# A helical minibinder against a Leptospira GEVED domain protein

The starting design is a 67-residue minibinder that lays two helices across its target, a GEVED domain-containing protein from Leptospira interrogans. All structures and binding effects described here come from computation, not experiment.

Target sequence: MYGLFSSEVKSTIDAWDAVAVPADTTSRGGKGMVRPRHYIASVKLSNVTNDSGNDCGYKDNSYLLPTVLRGVTYNMVLLSQGSASNPSKVHKWRVWIDFNQNGSFESSEMVVQDTVNSSFGGTLQKSIKIPTNALTGYAKMRVSMKAAQSGEAYQGSSESFVEGEVEDYIVSILDFSL

Starting design: RRRRRSLEDVERRLRQLGPLYRQALEQVARSPGSGSGADSRQRSAFLDRVTRDLTALAAEYQRLRRQ

Binder helix 1 lies against target W16 and Y138, and forms hydrogen bonds with target Q101, T136, D60 and S62. Helix 2 runs from target Y63 and L65, past Y138, to the target helix carrying E8, V9, T12 and I13. Each design below adds substitutions to the running best and is compared with it.

## Around target Y138 and W16

Design 1, R13Y+V50W+Y61V, is a far poorer predicted binder than the start. It has no reliable placement, so only the old contacts can guide an explanation. Binder R13 donates a hydrogen bond to target T136, V50 grazes target Y138, and Y61 covers target T12 and W16. Tryptophan may be too bulky at 50 and valine too small at 61, but the effects cannot be separated.

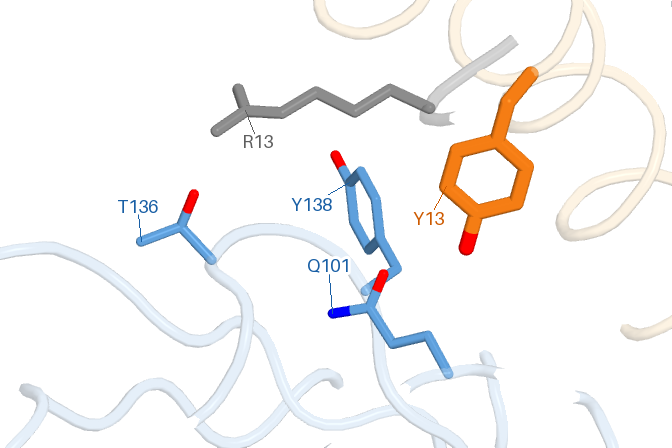
R13Y overlaid on the earlier pose near target Q101, T136 and Y138, with the old side chain gray, the new one orange and target residues blue. Each close-up shows one of several predicted models, with close polar atoms joined by dashes; the text follows the consensus of the predictions, so the two can differ.

With design 2, Q16N+L20I+D39E, the modelled interaction gets much stronger. Binder Q16 bonds to the backbone of target Q101, whereas the shorter N16 bonds to both Q101 and the backbone of target Y138. Binder I20 keeps leucine's contacts with target Y138 and I170, and E39 gives up aspartate's hydrogen bond to target Y63. Binder F46 also gains contact with target Y138, while Y21 loses target M1 and F5. The asparagine bridge is a plausible source of the gain, though it is not tested alone. All three substitutions carry forward.

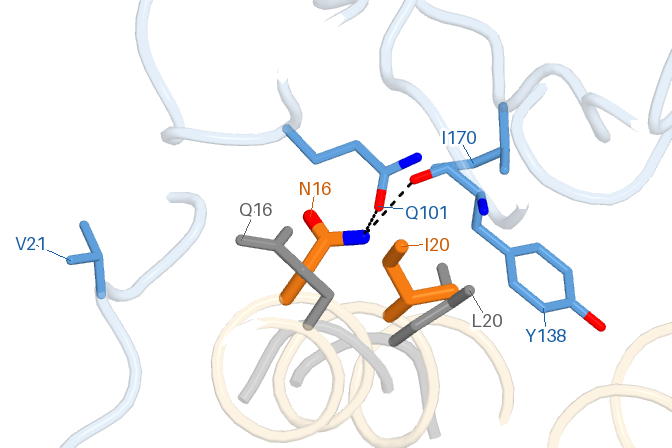
Q16N and L20I with target V21, Q101, Y138 and I170.

E11R+R12I+T55D makes design 3 a poorer predicted binder. Binder position 11 leaves target W16, position 12 trades target L135 for a glancing contact with W16, and D55 only brushes target F5, against which threonine rests. A carboxylate is probably an unfavorable neighbor for that nonpolar ring. The binder shifts, gaining a salt bridge from R30 to target D60 but losing the N16 hydrogen bonds.

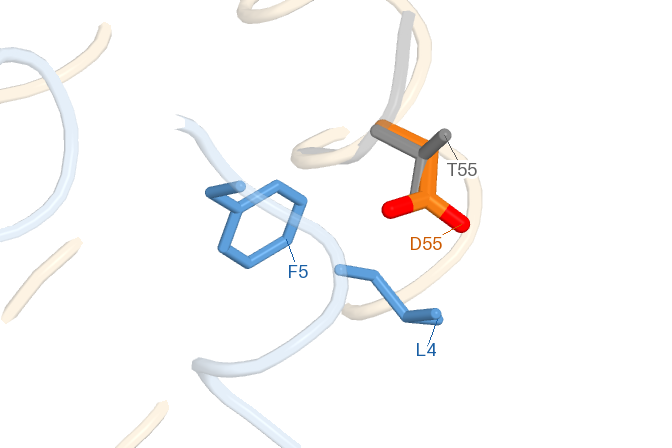
T55D beside target L4 and F5, with the old binder overlaid on the new pose.

## The target surface from D60 to L65

The modelled interaction gets much weaker in design 4, R15L+I20F+F46L, which finds no dependable pose. In the running best, binder R15 lies on target W16, I20 meets target Y138 and I170, and F46 spans target S62, Y63, L65 and Y138. Leucine may cover too little of that broad patch, and a ring at 20 may crowd its neighbors.

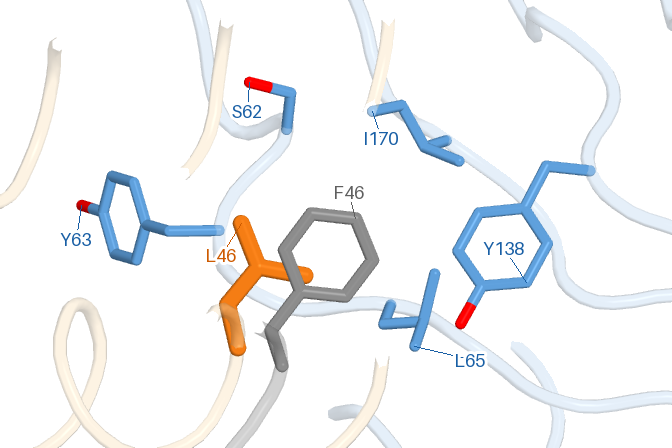
F46L among target S62, Y63, L65, Y138 and I170.

Design 5, G18M+Q27N, is a better predicted binder. Binder G18 hardly reaches target D17, while methionine extends across target I13, W16 and D17, presumably burying more nonpolar surface. Binder N27 keeps the hydrogen bonds to target D60 and S62 but loses contact with Y63. Elsewhere, binder Q23 swaps its bond to target S62 for contact with D60, and R49 loses a bond to target S172. The pair joins the running best.

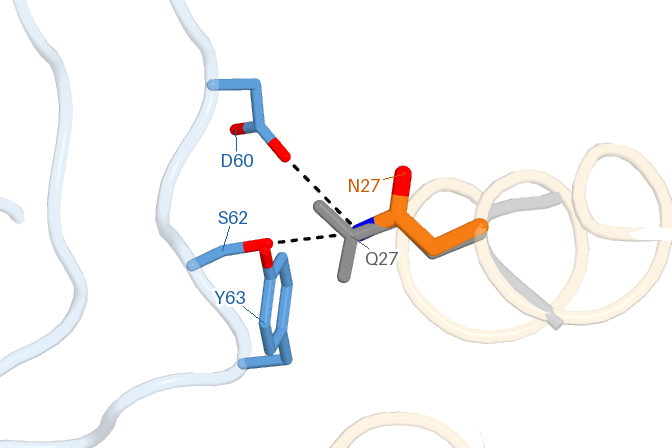
Q27N with target D60, S62 and Y63.

R12L+R15V+R22Q+F46H, design 6, gives a much weaker modelled interaction in a different pose. Binder positions 12, 22 and 46 lose all lasting contact, and V15 leaves target W16 to skim target L178. Glutamine cannot reproduce the salt bridge from binder R22 to target D17, and histidine is more polar than the phenylalanine it replaces. Either could contribute.

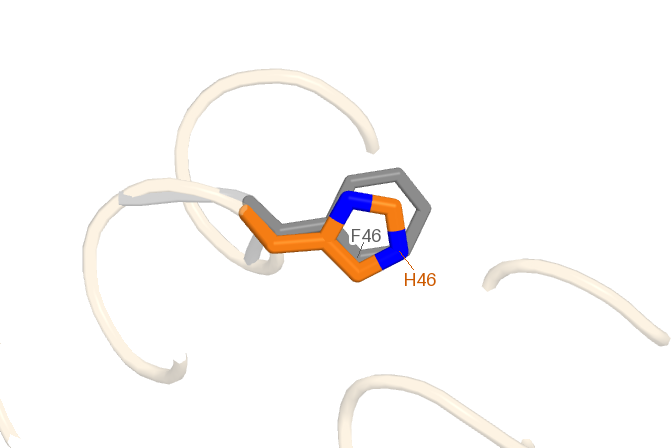
F46H with the old binder overlaid on the new pose and no target residue near enough to draw.

Design 7, N16Q+Q23T+F46V, is also a far poorer predicted binder, with an uncertain placement. It replaces the binder's bridging N16, shortens the side chain touching target D60 and removes the ring at 46. The starting design docks with Q16, so that reversion alone seems unlikely to explain the lost pose. The small valine at 46 is a stronger suspect.

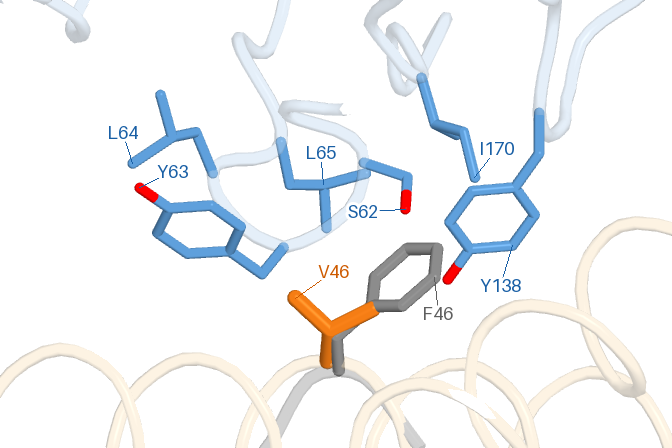
F46V with target S62, Y63, L64, L65, Y138 and I170.

In design 8, Q23R+R43N, the modelled interaction weakens sharply and the binder has no settled position. Binder Q23 touches target D60 beforehand, and R43 lies against target Y63. Asparagine may be too short to cover that ring. Arginine next to D60 looks attractive by charge, but any benefit fails to show in this pair.

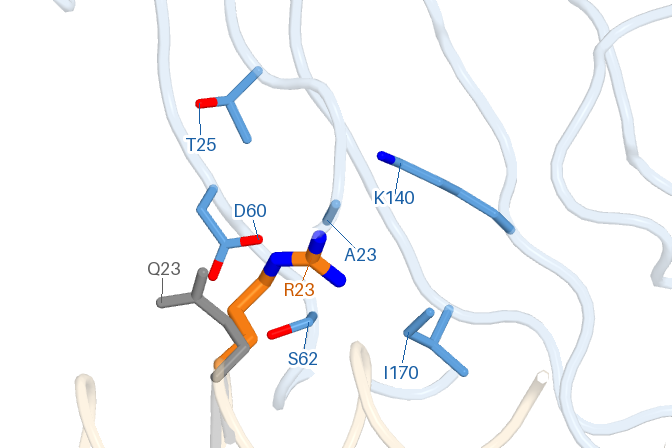
Q23R overlaid on the earlier pose near target A23, T25, D60, S62, K140 and I170.

## The target's N-terminal helix and central patch

Design 9, E11Y+L54I+A58V+Q62S, leaves the modelled interaction about unchanged. Binder Y11 stays on target W16, I54 moves from target I13 to F5, and V58 moves from target T12 and I13 to V9. Binder S62 loses glutamine's hydrogen bonds to target E8 and T12. New contacts with target M1, L4 and F5 may offset these losses and others at W16 and D17. The running best stays as it is.

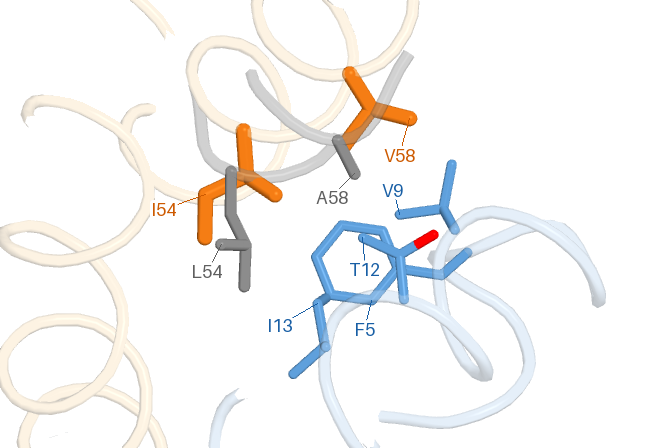
A58V and L54I with target F5, V9, T12 and I13.

Design 10, R43Y+D53I, is a much poorer predicted binder. It docks differently, with neither new side chain holding the target. Binder R43 formerly covers target Y63, and D53 forms a hydrogen bond with target Y138. Isoleucine cannot make that bond, though the change at 43 may matter as much.

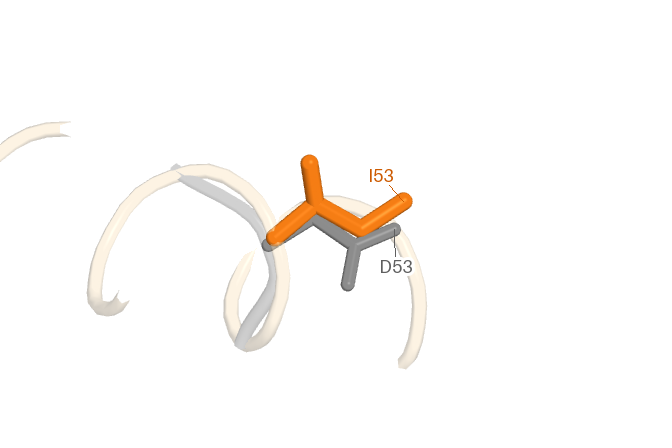
D53I with the old binder overlaid on the new pose and no target residue within drawing range.

R22K+E39W+R43M+A58V greatly weakens the modelled interaction in design 11. All four positions disengage, ending binder R22's salt bridge with target D17 and R43's contact with target Y63. Binder N16 also loses its bond to target Q101. Since A58V is tolerated in the context of design 9, the other substitutions are likelier causes.

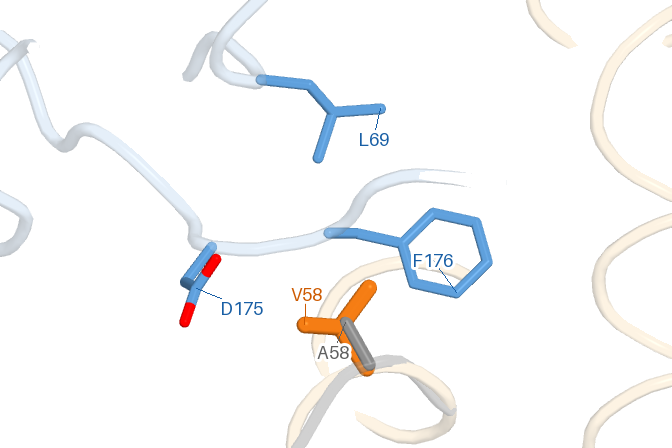
A58V near target L69, D175 and F176, with the old binder overlaid on the new pose.

Design 12, N16M+R49Y, is a far poorer predicted binder and cannot be placed reliably. Methionine lacks the amide with which binder N16 links target Q101 and Y138, a plausible reason for the decline. Tyrosine at 49 also replaces a flexible side chain against target L65 with a rigid ring.

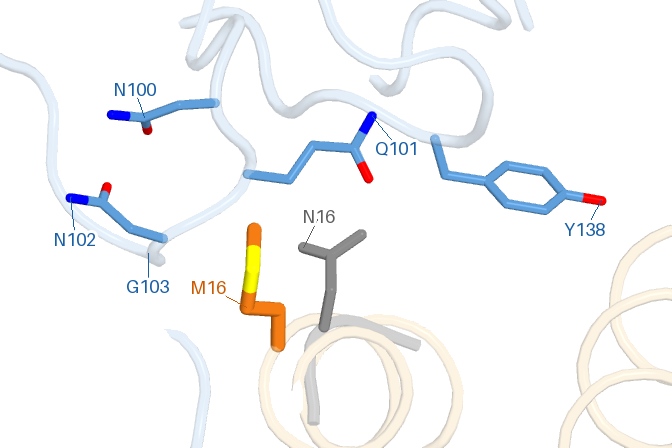
N16M overlaid on the earlier pose beside target N100, Q101, N102, G103 and Y138.

The modelled interaction is much weaker for design 13, L17M+E39I+V50K+T55S, whose pose is unresolved. Binder L17 and V50 both rest on target Y138 in the running best, while E39 and T55 make only marginal contacts. Lysine at 50 would put a charge into this nonpolar cluster, which is probably costly.

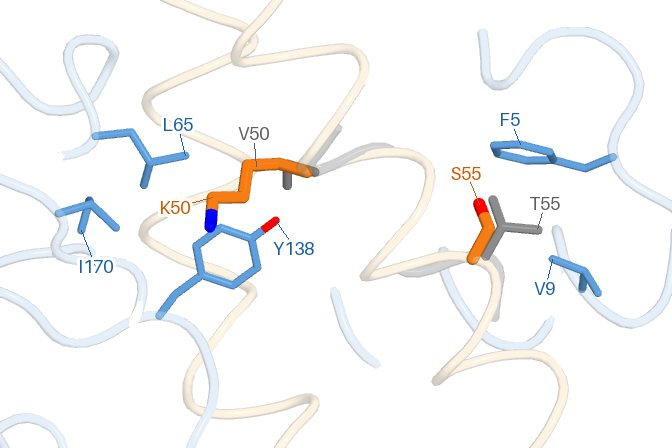
T55S and V50K overlaid on the earlier pose with target F5, V9, L65, Y138 and I170.

L14D+R43Y+A58G turns design 14 into a far poorer predicted binder with no trustworthy pose. Aspartate replaces the binder leucine on target W16, tyrosine replaces the arginine on target Y63, and glycine removes the methyl group against target T12 and I13. Aspartate and glycine are also poor helix formers, so the binder's own fold may suffer.

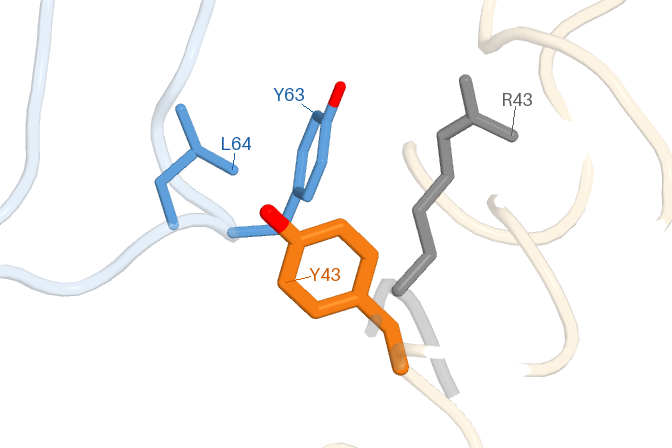
R43Y overlaid on the earlier pose next to target Y63 and L64.

## The target loops at Q101 and T136, and their neighbors

With R13Y+N16F, design 15, the modelled interaction gets much weaker. Both rings do reach the target: binder Y13 touches target Q101 and G137 and bonds to the Y138 backbone, while F16 lies against target Q101, Y138 and A139. However, binder R13's hydrogen bonds to target T136 are gone, as are those of N16. These loops appear to favor well-placed polar groups over aromatic bulk.

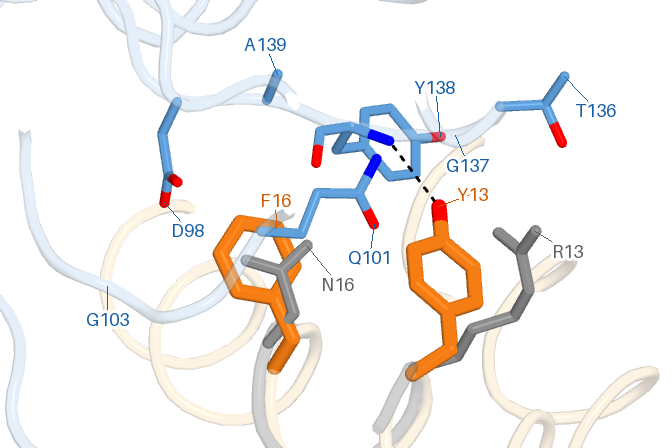
N16F and R13Y among target D98, Q101, G103, T136, G137, Y138 and A139.

Design 16, D9E+Y21W+V50L+A59E, is a better predicted binder. Binder W21 reaches target I13, where tyrosine only skims target Y2. Binder L50 stays on target Y138 with a larger aliphatic side chain, E59 settles against target V9, and position 9 remains outside the interface. Binder R12 gains a hydrogen bond to target Q101 and E39 a salt bridge to target K59, although I20 loses target Y138 and Q23 loses target D60. Fuller nonpolar packing may explain the gain, but no single substitution can be credited. All four enter the running best.

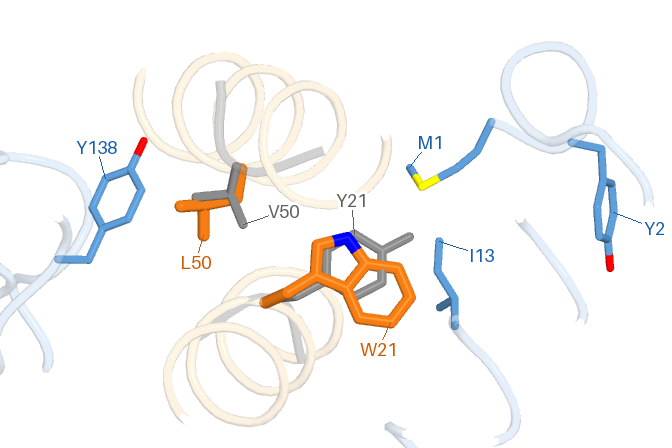
Y21W and V50L with target M1, Y2, I13 and Y138.

Design 17, L14I+L17F+R43Y+L50V, has a much weaker modelled interaction. Binder I14 still meets target W16, and F17 and V50 still meet target Y138. Binder Y43 keeps the contacts with target D60 and Y63 and even removes a positive charge near target K59. These local contacts do not explain the drop. The loss of hydrogen bonds from binder R12 and N16 to target Q101 may contribute.

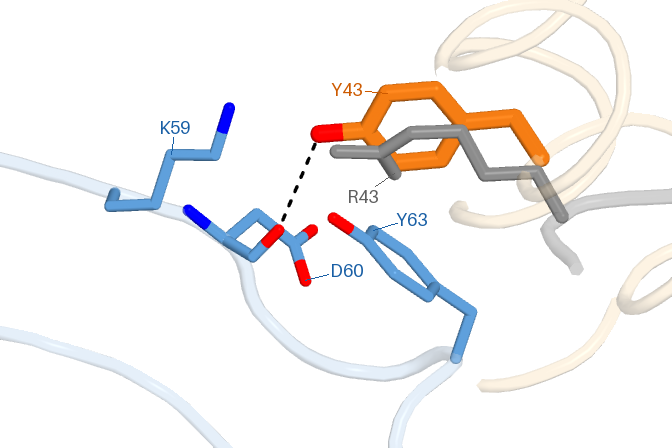
R43Y with target K59, D60 and Y63.

## What the target wants from a binder

Design 16 is the overall best, a far better predicted binder than the start, with a confidently modelled interface. It carries D9E+Q16N+G18M+L20I+Y21W+Q27N+D39E+V50L+A59E.

Final design: RRRRRSLEEVERRLRNLMPIWRQALENVARSPGSGSGAESRQRSAFLDRLTRDLTALAEEYQRLRRQ

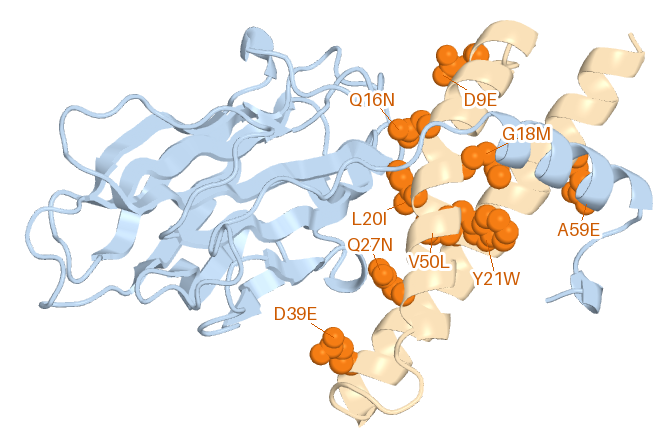
The final complex, with the target pale blue, the binder pale orange and side chains that differ from the start as orange spheres.

The predictions favor nonpolar coverage of two target surfaces. Binder L14, M18, W21, L54 and Y61 cover the area around target I13 and W16. Binder L17, I20, F46 and L50 cover the patch formed by target Y63, L65, Y138 and I170, with phenylalanine preferred at 46 and a medium aliphatic side chain at 50.

Around these surfaces, the predictions favor specific polar partners: binder N16 between target Q101 and the Y138 backbone, R13 at target T136, R22 at target D17, N27 at target D60, D53 at target Y138 and R43 along target Y63. Binder positions 54, 58 and 62 tolerate some change together.

Every design that replaces binder R13, N16, R43 or F46 is a much poorer predicted binder, so these are best kept. The predictions also discourage charge at 14 or 50, tryptophan at 50 and glycine at 58. Because substitutions always come in groups, each of these single-position preferences is an inference.